# Editing an antibody Fv against Alba

The target is the DNA/RNA-binding protein Alba from Methanoculleus marisnigri: MIKDNTVFVGNKPVMNYVLAVVTQFNNGAEEVAIKARGKAISRAVDTAEIALNRFLANVDKKEIFTSTEMIDTDTGKTNVSSIEIVLTHAK

The starting Fv is: VH: EVQLVQSGAEVKKPGASVKVSCKASGYTFTSYVMHWVRQAPGQGLEWIGGIDPKDGKTVYRRKFQGRVTMTADTSTSTVYMELSSLRSEDTAVYYCARDIDWFAPDVWGQGTLVTVSS VL: DVQVTQSPSSLSASVGDRVTITCRSSQSNPILILLSGLSWYLHKPGKAPQLLIYEDDFRASGVPDRFSGSGSGTDFTLTISSLQPEDFATYYCMQTFKTRYTFGQGTKVEIK

Numbering is sequential along each chain. Binder residues carry a VH or VL prefix, and unprefixed residues belong to Alba. All structures and outcomes are computed, so the effects described are likely but unverified by experiment.

The starting Fv covers Alba's N-terminus, the strand residues Phe8 and Arg37, the Gly10–Lys12 loop, a helix bearing Leu19, Ala20 and Thr23, and the strand around Ile71. Each design is made from, and compared with, the best so far, called the incumbent.

## CDR-L1 and the Phe8 patch

Next to the incumbent, the VL p.Leu32Glu design is predicted to bind about equally well. Neither leucine nor glutamate makes a stable target contact at this CDR-L1 position, which may explain why the charge is tolerated. The edit is not kept.

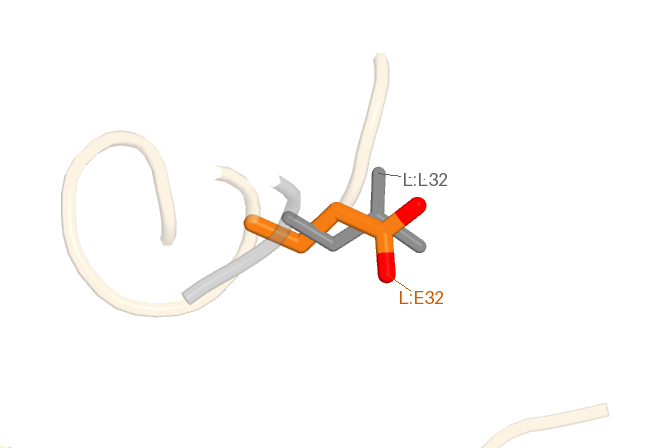
VL p.Leu32Glu has no target residue near enough to draw; close-ups show old side chains in gray, new ones in orange and target residues in blue. The close-ups each come from a single predicted structure, whose polar contacts are dashed; the text counts only contacts that most of the models share.

In terms of predicted binding, VH p.Phe103Ile makes the design inferior to the incumbent. The CDR-H3 phenylalanine lies against Phe8 and Gly10, whereas the isoleucine design cannot be placed reliably. A shorter, β-branched side chain may fit this patch poorly.

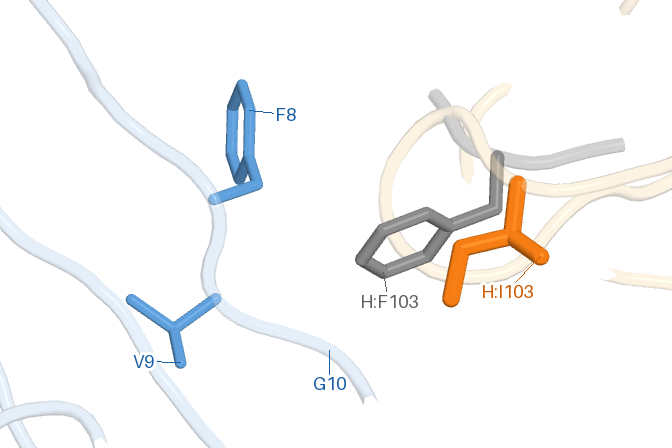
VH p.Phe103Ile beside target Phe8, Val9 and Gly10.

Should VH p.Asp55Asn/VH p.Phe103Tyr/VL p.Asn29Asp/VL p.Leu38Phe be adopted, Alba is expected to be held more weakly. Beforehand, VH Asp55 meets Met1, VH Phe103 covers Phe8, and neither CDR-L1 position engages Alba. The new binding mode is uncertain. Tyrosine's hydroxyl could be costly to bury, but its effect is not isolated.

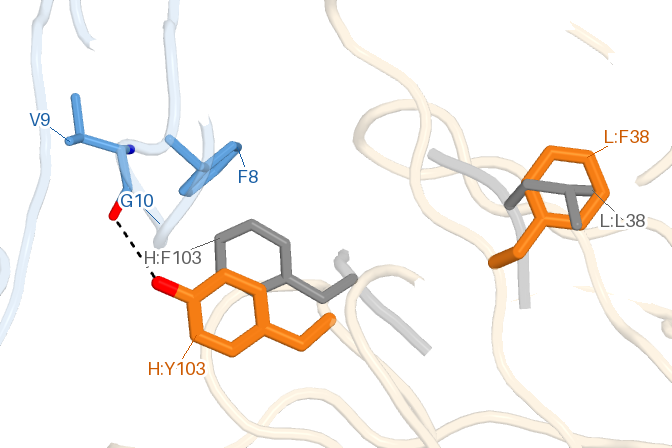
VH p.Phe103Tyr/VL p.Leu38Phe with target Phe8, Val9 and Gly10.

## CDR-H1 and the light-chain loops

For VH p.Val33Asp, predicted affinity rises, and this design becomes the incumbent. The CDR-H1 valine has no stable contact, while aspartate grazes Ile2. An acid may suit the positive charges around Alba's N-terminus. VH Gly26, VH Tyr27 and VH Thr28 also settle along Glu69–Asp72, and VH Arg98 loses its salt bridge to Asp72. Much of that rearrangement accompanies the neutral VL p.Leu32Glu too, so it is an incomplete explanation.

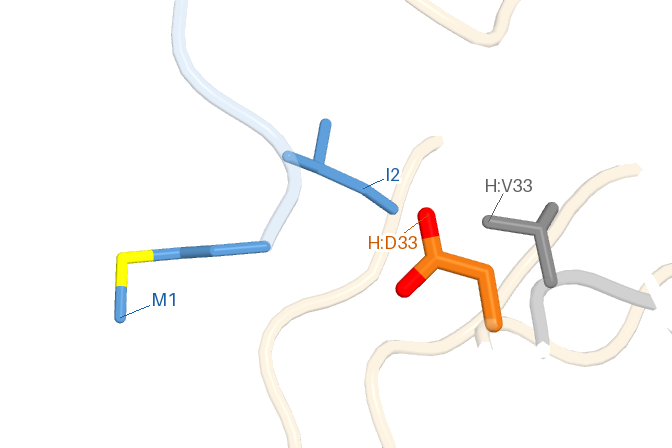
VH p.Val33Asp near target Met1 and Ile2.

Here VL p.Leu34Ser is examined. Modelled binding is essentially unaffected, and leucine stays. The smaller serine still reaches Leu19 but gives up Ala20, which neighbouring VL Leu35 takes over. CDR-L1 seems able to redistribute its coverage of the helix.

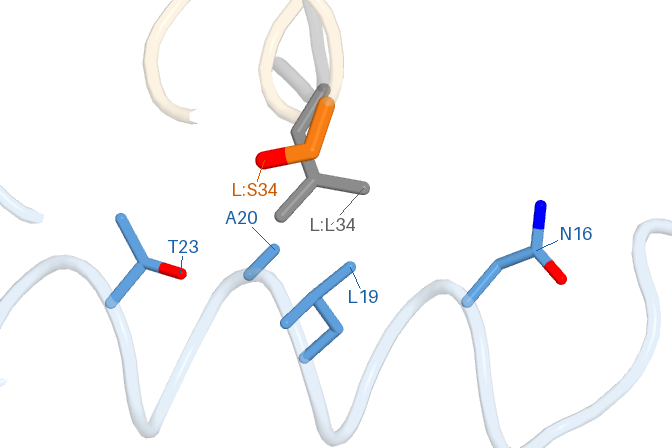
VL p.Leu34Ser with target Asn16, Leu19, Ala20 and Thr23.

The CDR-L2 edit VL p.Phe58Leu impairs predicted binding. Both side chains rest on Asn11, though a flat ring may cover its amide better. Elsewhere, CDR-H1 loses its recently acquired contacts with Glu69, Ile71 and Asp72, so the cost need not be local.

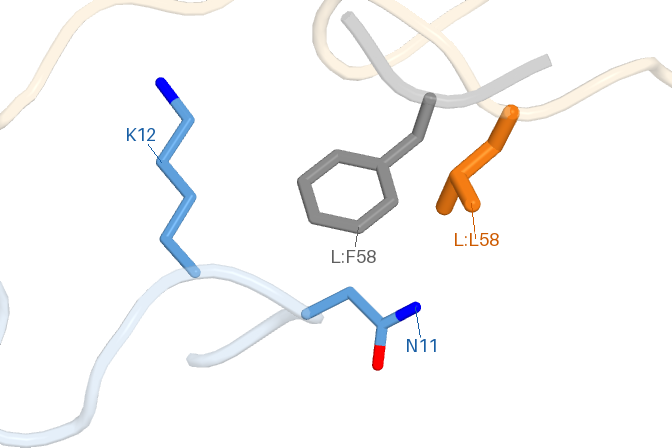
VL p.Phe58Leu beside target Asn11 and Lys12.

Next to the incumbent, the VL p.Leu32Phe design is predicted to bind better. Neither residue contacts Alba steadily, and the other contacts are unchanged, leaving the gain unexplained. The edit is carried forward alongside VH p.Val33Asp.

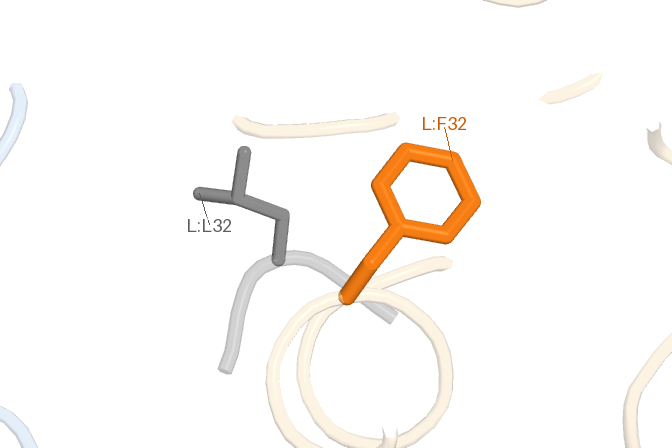
VL p.Leu32Phe, with no target residue close enough to show.

## Contacts around Alba's N-terminal segment

In terms of predicted binding, VH p.Gly26Arg/VH p.Asp52Ile/VL p.Ser36Gln/VL p.Lys98His leaves the design far inferior to the incumbent. Hydrogen bonds involving backbone atoms disappear between VH Gly26 and Asp72, VL Ser36 and Lys12, and VL Lys98 and Asp4. Instead, VH Arg26 leans on Asp72 and VL Gln36 on Tyr17, while VL His98 disengages. VH position 52 trades Met1 for Ile2 and Lys3. The new packing apparently fails to repay the lost bonds, although no single edit can be blamed.

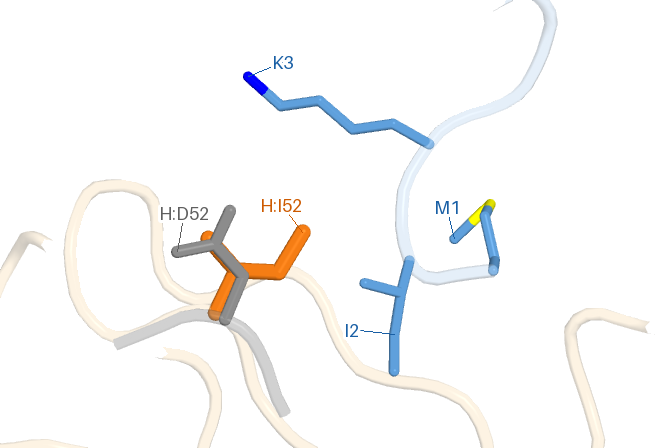
VH p.Asp52Ile with target Met1, Ile2 and Lys3.

Should VH p.Lys57Glu/VH p.Trp102Arg/VH p.Phe103Gln/VL p.Phe58Leu be adopted, Alba is expected to be held far more weakly. In the incumbent, VH Trp102 spans Phe8 and Lys35–Arg37, and VH Phe103 covers Phe8–Gly10. No dependable complex emerges after editing. Polar replacements plausibly dismantle this hydrophobic centre, and arginine could repel Lys35 and Arg37. The VL edit, unfavourable alone, may contribute.

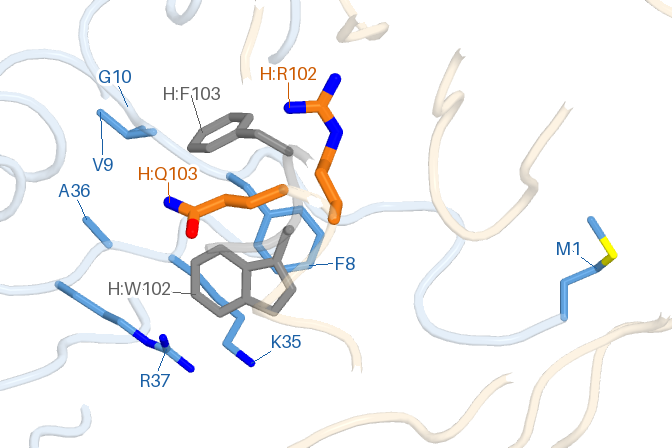
VH p.Trp102Arg/VH p.Phe103Gln with target Met1, Phe8–Gly10 and Lys35–Arg37.

For VL p.Thr99Ser, computed affinity stays about level, and threonine is retained. Without the methyl group, this CDR-L3 residue keeps Ile2, loses Phe8 and gains a hydrogen bond to the Met1 backbone. VL Lys98 also forms a salt bridge with Asp4, so polar gains may offset lost packing.

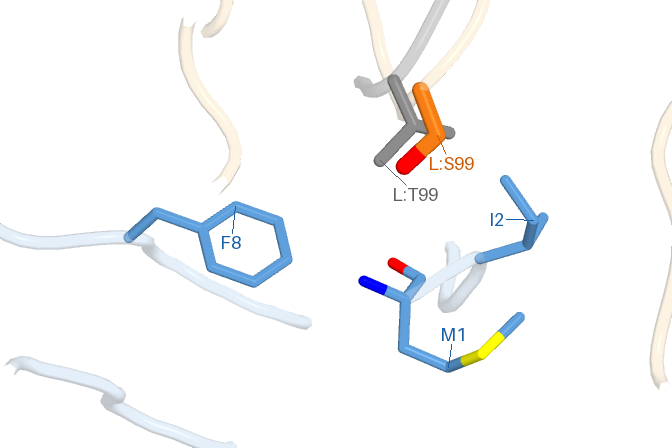
VL p.Thr99Ser beside target Met1, Ile2 and Phe8.

## The helix, the Asn11 loop and the Ile71 strand

Here VL p.Pro30Leu is examined. Predicted binding is slightly diminished, so the incumbent stands. Leucine reaches Thr23, which proline does not, but VL Ser36 loses its backbone hydrogen bond to Lys12. Removing proline's constraint may loosen CDR-L1 enough to outweigh the added contact.

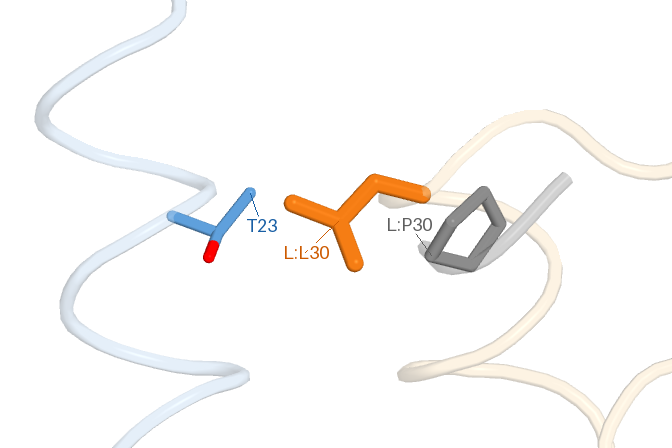
VL p.Pro30Leu next to target Thr23.

The combination VH p.Ser31Tyr/VL p.Leu34Trp/VL p.Glu55Tyr/VL p.Lys98Thr severely impairs modelled binding. In the incumbent, VL Glu55 hydrogen-bonds to Asn11 and Tyr17, VH Ser31 to Arg37, and VL Lys98 to Asp4, while VL Leu34 sits on Leu19 and Ala20. The edited Fv has no trustworthy placement. Three bulky aromatics may crowd the interface while polar partners are lost, but the individual effects cannot be separated.

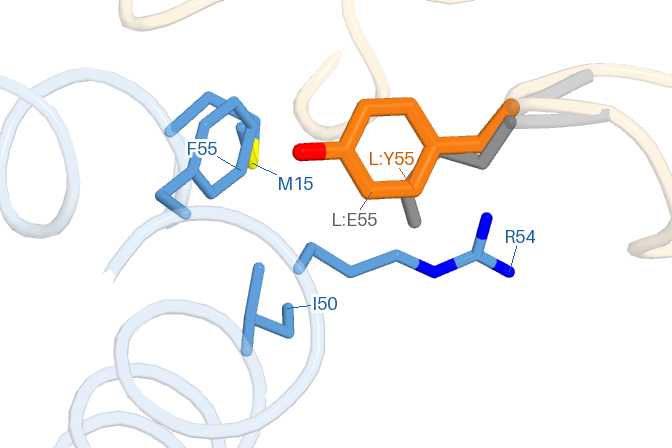
VL p.Glu55Tyr, with the old binder superposed on the new pose, near target Met15, Ile50, Arg54 and Phe55.

Next to the incumbent, the VH p.Gly26Tyr design is predicted to bind worse. Glycine pairs its backbone with that of Asp72, whereas tyrosine only brushes Met70, Asp72 and Lys77. VH Tyr27 also leaves Ile71, and VH Thr28 loses its hydrogen bonds to Met70. Glycine's small size and flexibility probably help CDR-H1 lie along this strand.

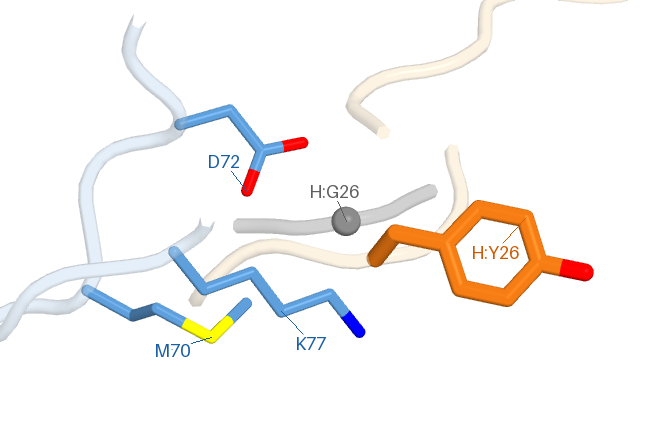
VH p.Gly26Tyr with target Met70, Asp72 and Lys77.

## CDR-H2 and the light-chain polar contacts

In terms of predicted binding, VH p.Lys57Leu/VH p.Trp102Gln/VL p.Glu55Lys/VL p.Asp56Val makes the design far inferior to the incumbent. The edits remove the tryptophan over Phe8, the glutamate bonded to Asn11 and the aspartate paired with Lys12. VH Lys57 has only a glancing contact to lose. A lysine near Lys12 could add repulsion, but the new complex is too uncertain to assign a cause.

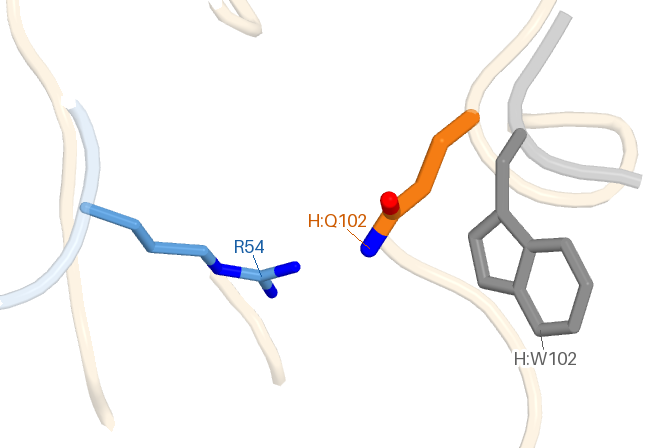
VH p.Trp102Gln, with the old binder superposed on the new pose, near target Arg54.

Should VH p.Ile51Met be adopted, Alba is expected to be held about as tightly. Isoleucine skims Ile2 and methionine skims Met1, suggesting that this CDR-H2 position contributes little with either hydrophobic side chain. Isoleucine stays.

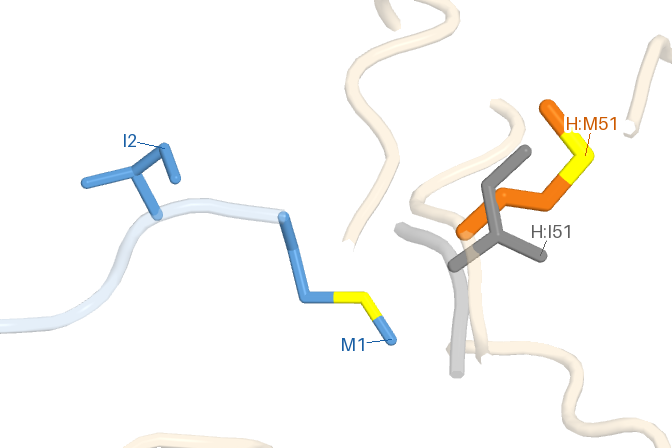
VH p.Ile51Met near target Met1 and Ile2.

For VH p.Lys57Glu/VL p.Pro30Leu/VL p.Gly37Asn/VL p.Lys98Arg, predicted affinity rises, and all four edits enter the incumbent. VH Glu57 replaces a marginal Ile2 contact by resting against Met1 and hydrogen-bonding to its backbone. VL Arg98 preserves lysine's contacts with Asp4 and adds a hydrogen bond to Gln24, plausibly because its guanidinium offers more donors.

VL Leu30 and VL Asn37 make faint new contacts with Thr23 and Lys12, respectively. VL Leu34 gains a backbone hydrogen bond to Asn16 and VL Leu35 meets Tyr17, while VL Glu55 loses Gly10 and Tyr17. Credit belongs to the set, which includes a proline replacement that is slightly unfavourable alone.

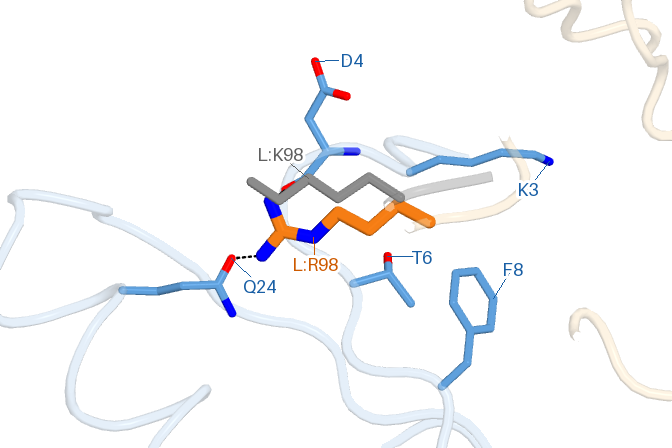
VL p.Lys98Arg with target Lys3, Asp4, Thr6, Phe8 and Gln24.

## CDR-H3 and its surroundings

Here VH p.Ala104Gly is examined. Computed binding is slightly diminished, and alanine stays. Neither residue has a lasting target contact, so the cause is unclear. Glycine may make the loop carrying VH Trp102 and VH Phe103 more flexible.

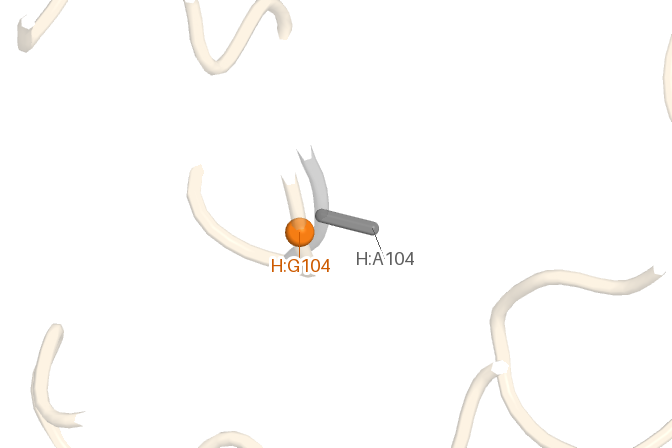
VH p.Ala104Gly, with no target residue within drawing range.

The combination VH p.Ile100Leu/VH p.Phe103Met/VL p.Phe58Leu/VL p.Thr99Ser hardly moves predicted binding and is not kept. VH Leu100 loses isoleucine's contacts with Arg37 and Ile71, and VH Met103 only grazes the patch that phenylalanine covers. VL Leu58 keeps Asn11, while VL Ser99 exchanges Lys3 and Phe8 for Ile2 and a hydrogen bond to the Met1 backbone. New bonds from VH Ser31 to Glu69 and VH Asp33 to Met1 may compensate. In this setting, a ring at VH position 103 appears dispensable.

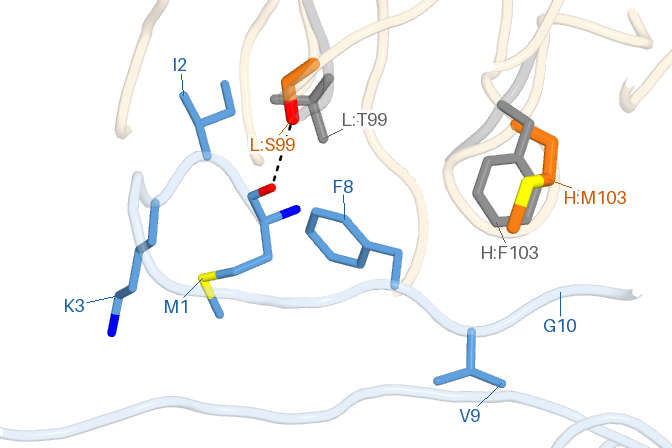
VH p.Phe103Met/VL p.Thr99Ser with target Met1–Lys3 and Phe8–Gly10.

## The interface as a whole

The best design overall is: VH: EVQLVQSGAEVKKPGASVKVSCKASGYTFTSYDMHWVRQAPGQGLEWIGGIDPKDGETVYRRKFQGRVTMTADTSTSTVYMELSSLRSEDTAVYYCARDIDWFAPDVWGQGTLVTVSS VL: DVQVTQSPSSLSASVGDRVTITCRSSQSNLIFILLSNLSWYLHKPGKAPQLLIYEDDFRASGVPDRFSGSGSGTDFTLTISSLQPEDFATYYCMQTFRTRYTFGQGTKVEIK

It carries VH p.Val33Asp/VH p.Lys57Glu/VL p.Pro30Leu/VL p.Leu32Phe/VL p.Gly37Asn/VL p.Lys98Arg. It is predicted to bind far better than the starting Fv, and its interface is modelled with moderate confidence.

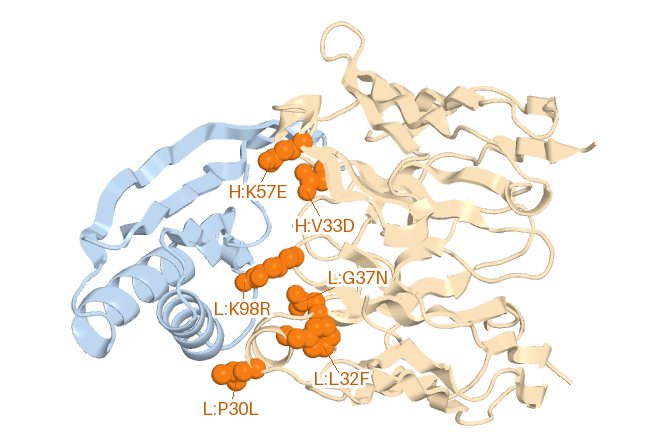
The final complex, with Alba in pale blue, the Fv in pale orange and side chains that differ from the start as orange spheres.

The predictions favour a hydrophobic centre surrounded by polar contacts. VH Trp102 and VH Phe103 cover the Phe8 patch, while VL Ile31, VL Leu34 and VL Leu35 line the helix. Glycine at VH position 26 suits backbone pairing with Met70–Asp72. At the Asn11–Lys12 loop, the preferred arrangement keeps the acids VL Glu55 and VL Asp56 and the ring of VL Phe58. Near Alba's N-terminus, it has VH Asp33 salt-bridged to Lys3, VH Glu57 on Met1, and VL Arg98 linking Asp4 with Gln24, though the latter two are supported only as part of a set. VL Phe32 and, slightly, VH Ala104 are favoured without steady target contact.

The predictions disfavour bulk at VH position 26, isoleucine at VH position 103, and combinations that make the CDR-H3 aromatics polar or remove the CDR-L2 acids. They also argue against adding side-chain packing at the expense of existing backbone hydrogen bonds.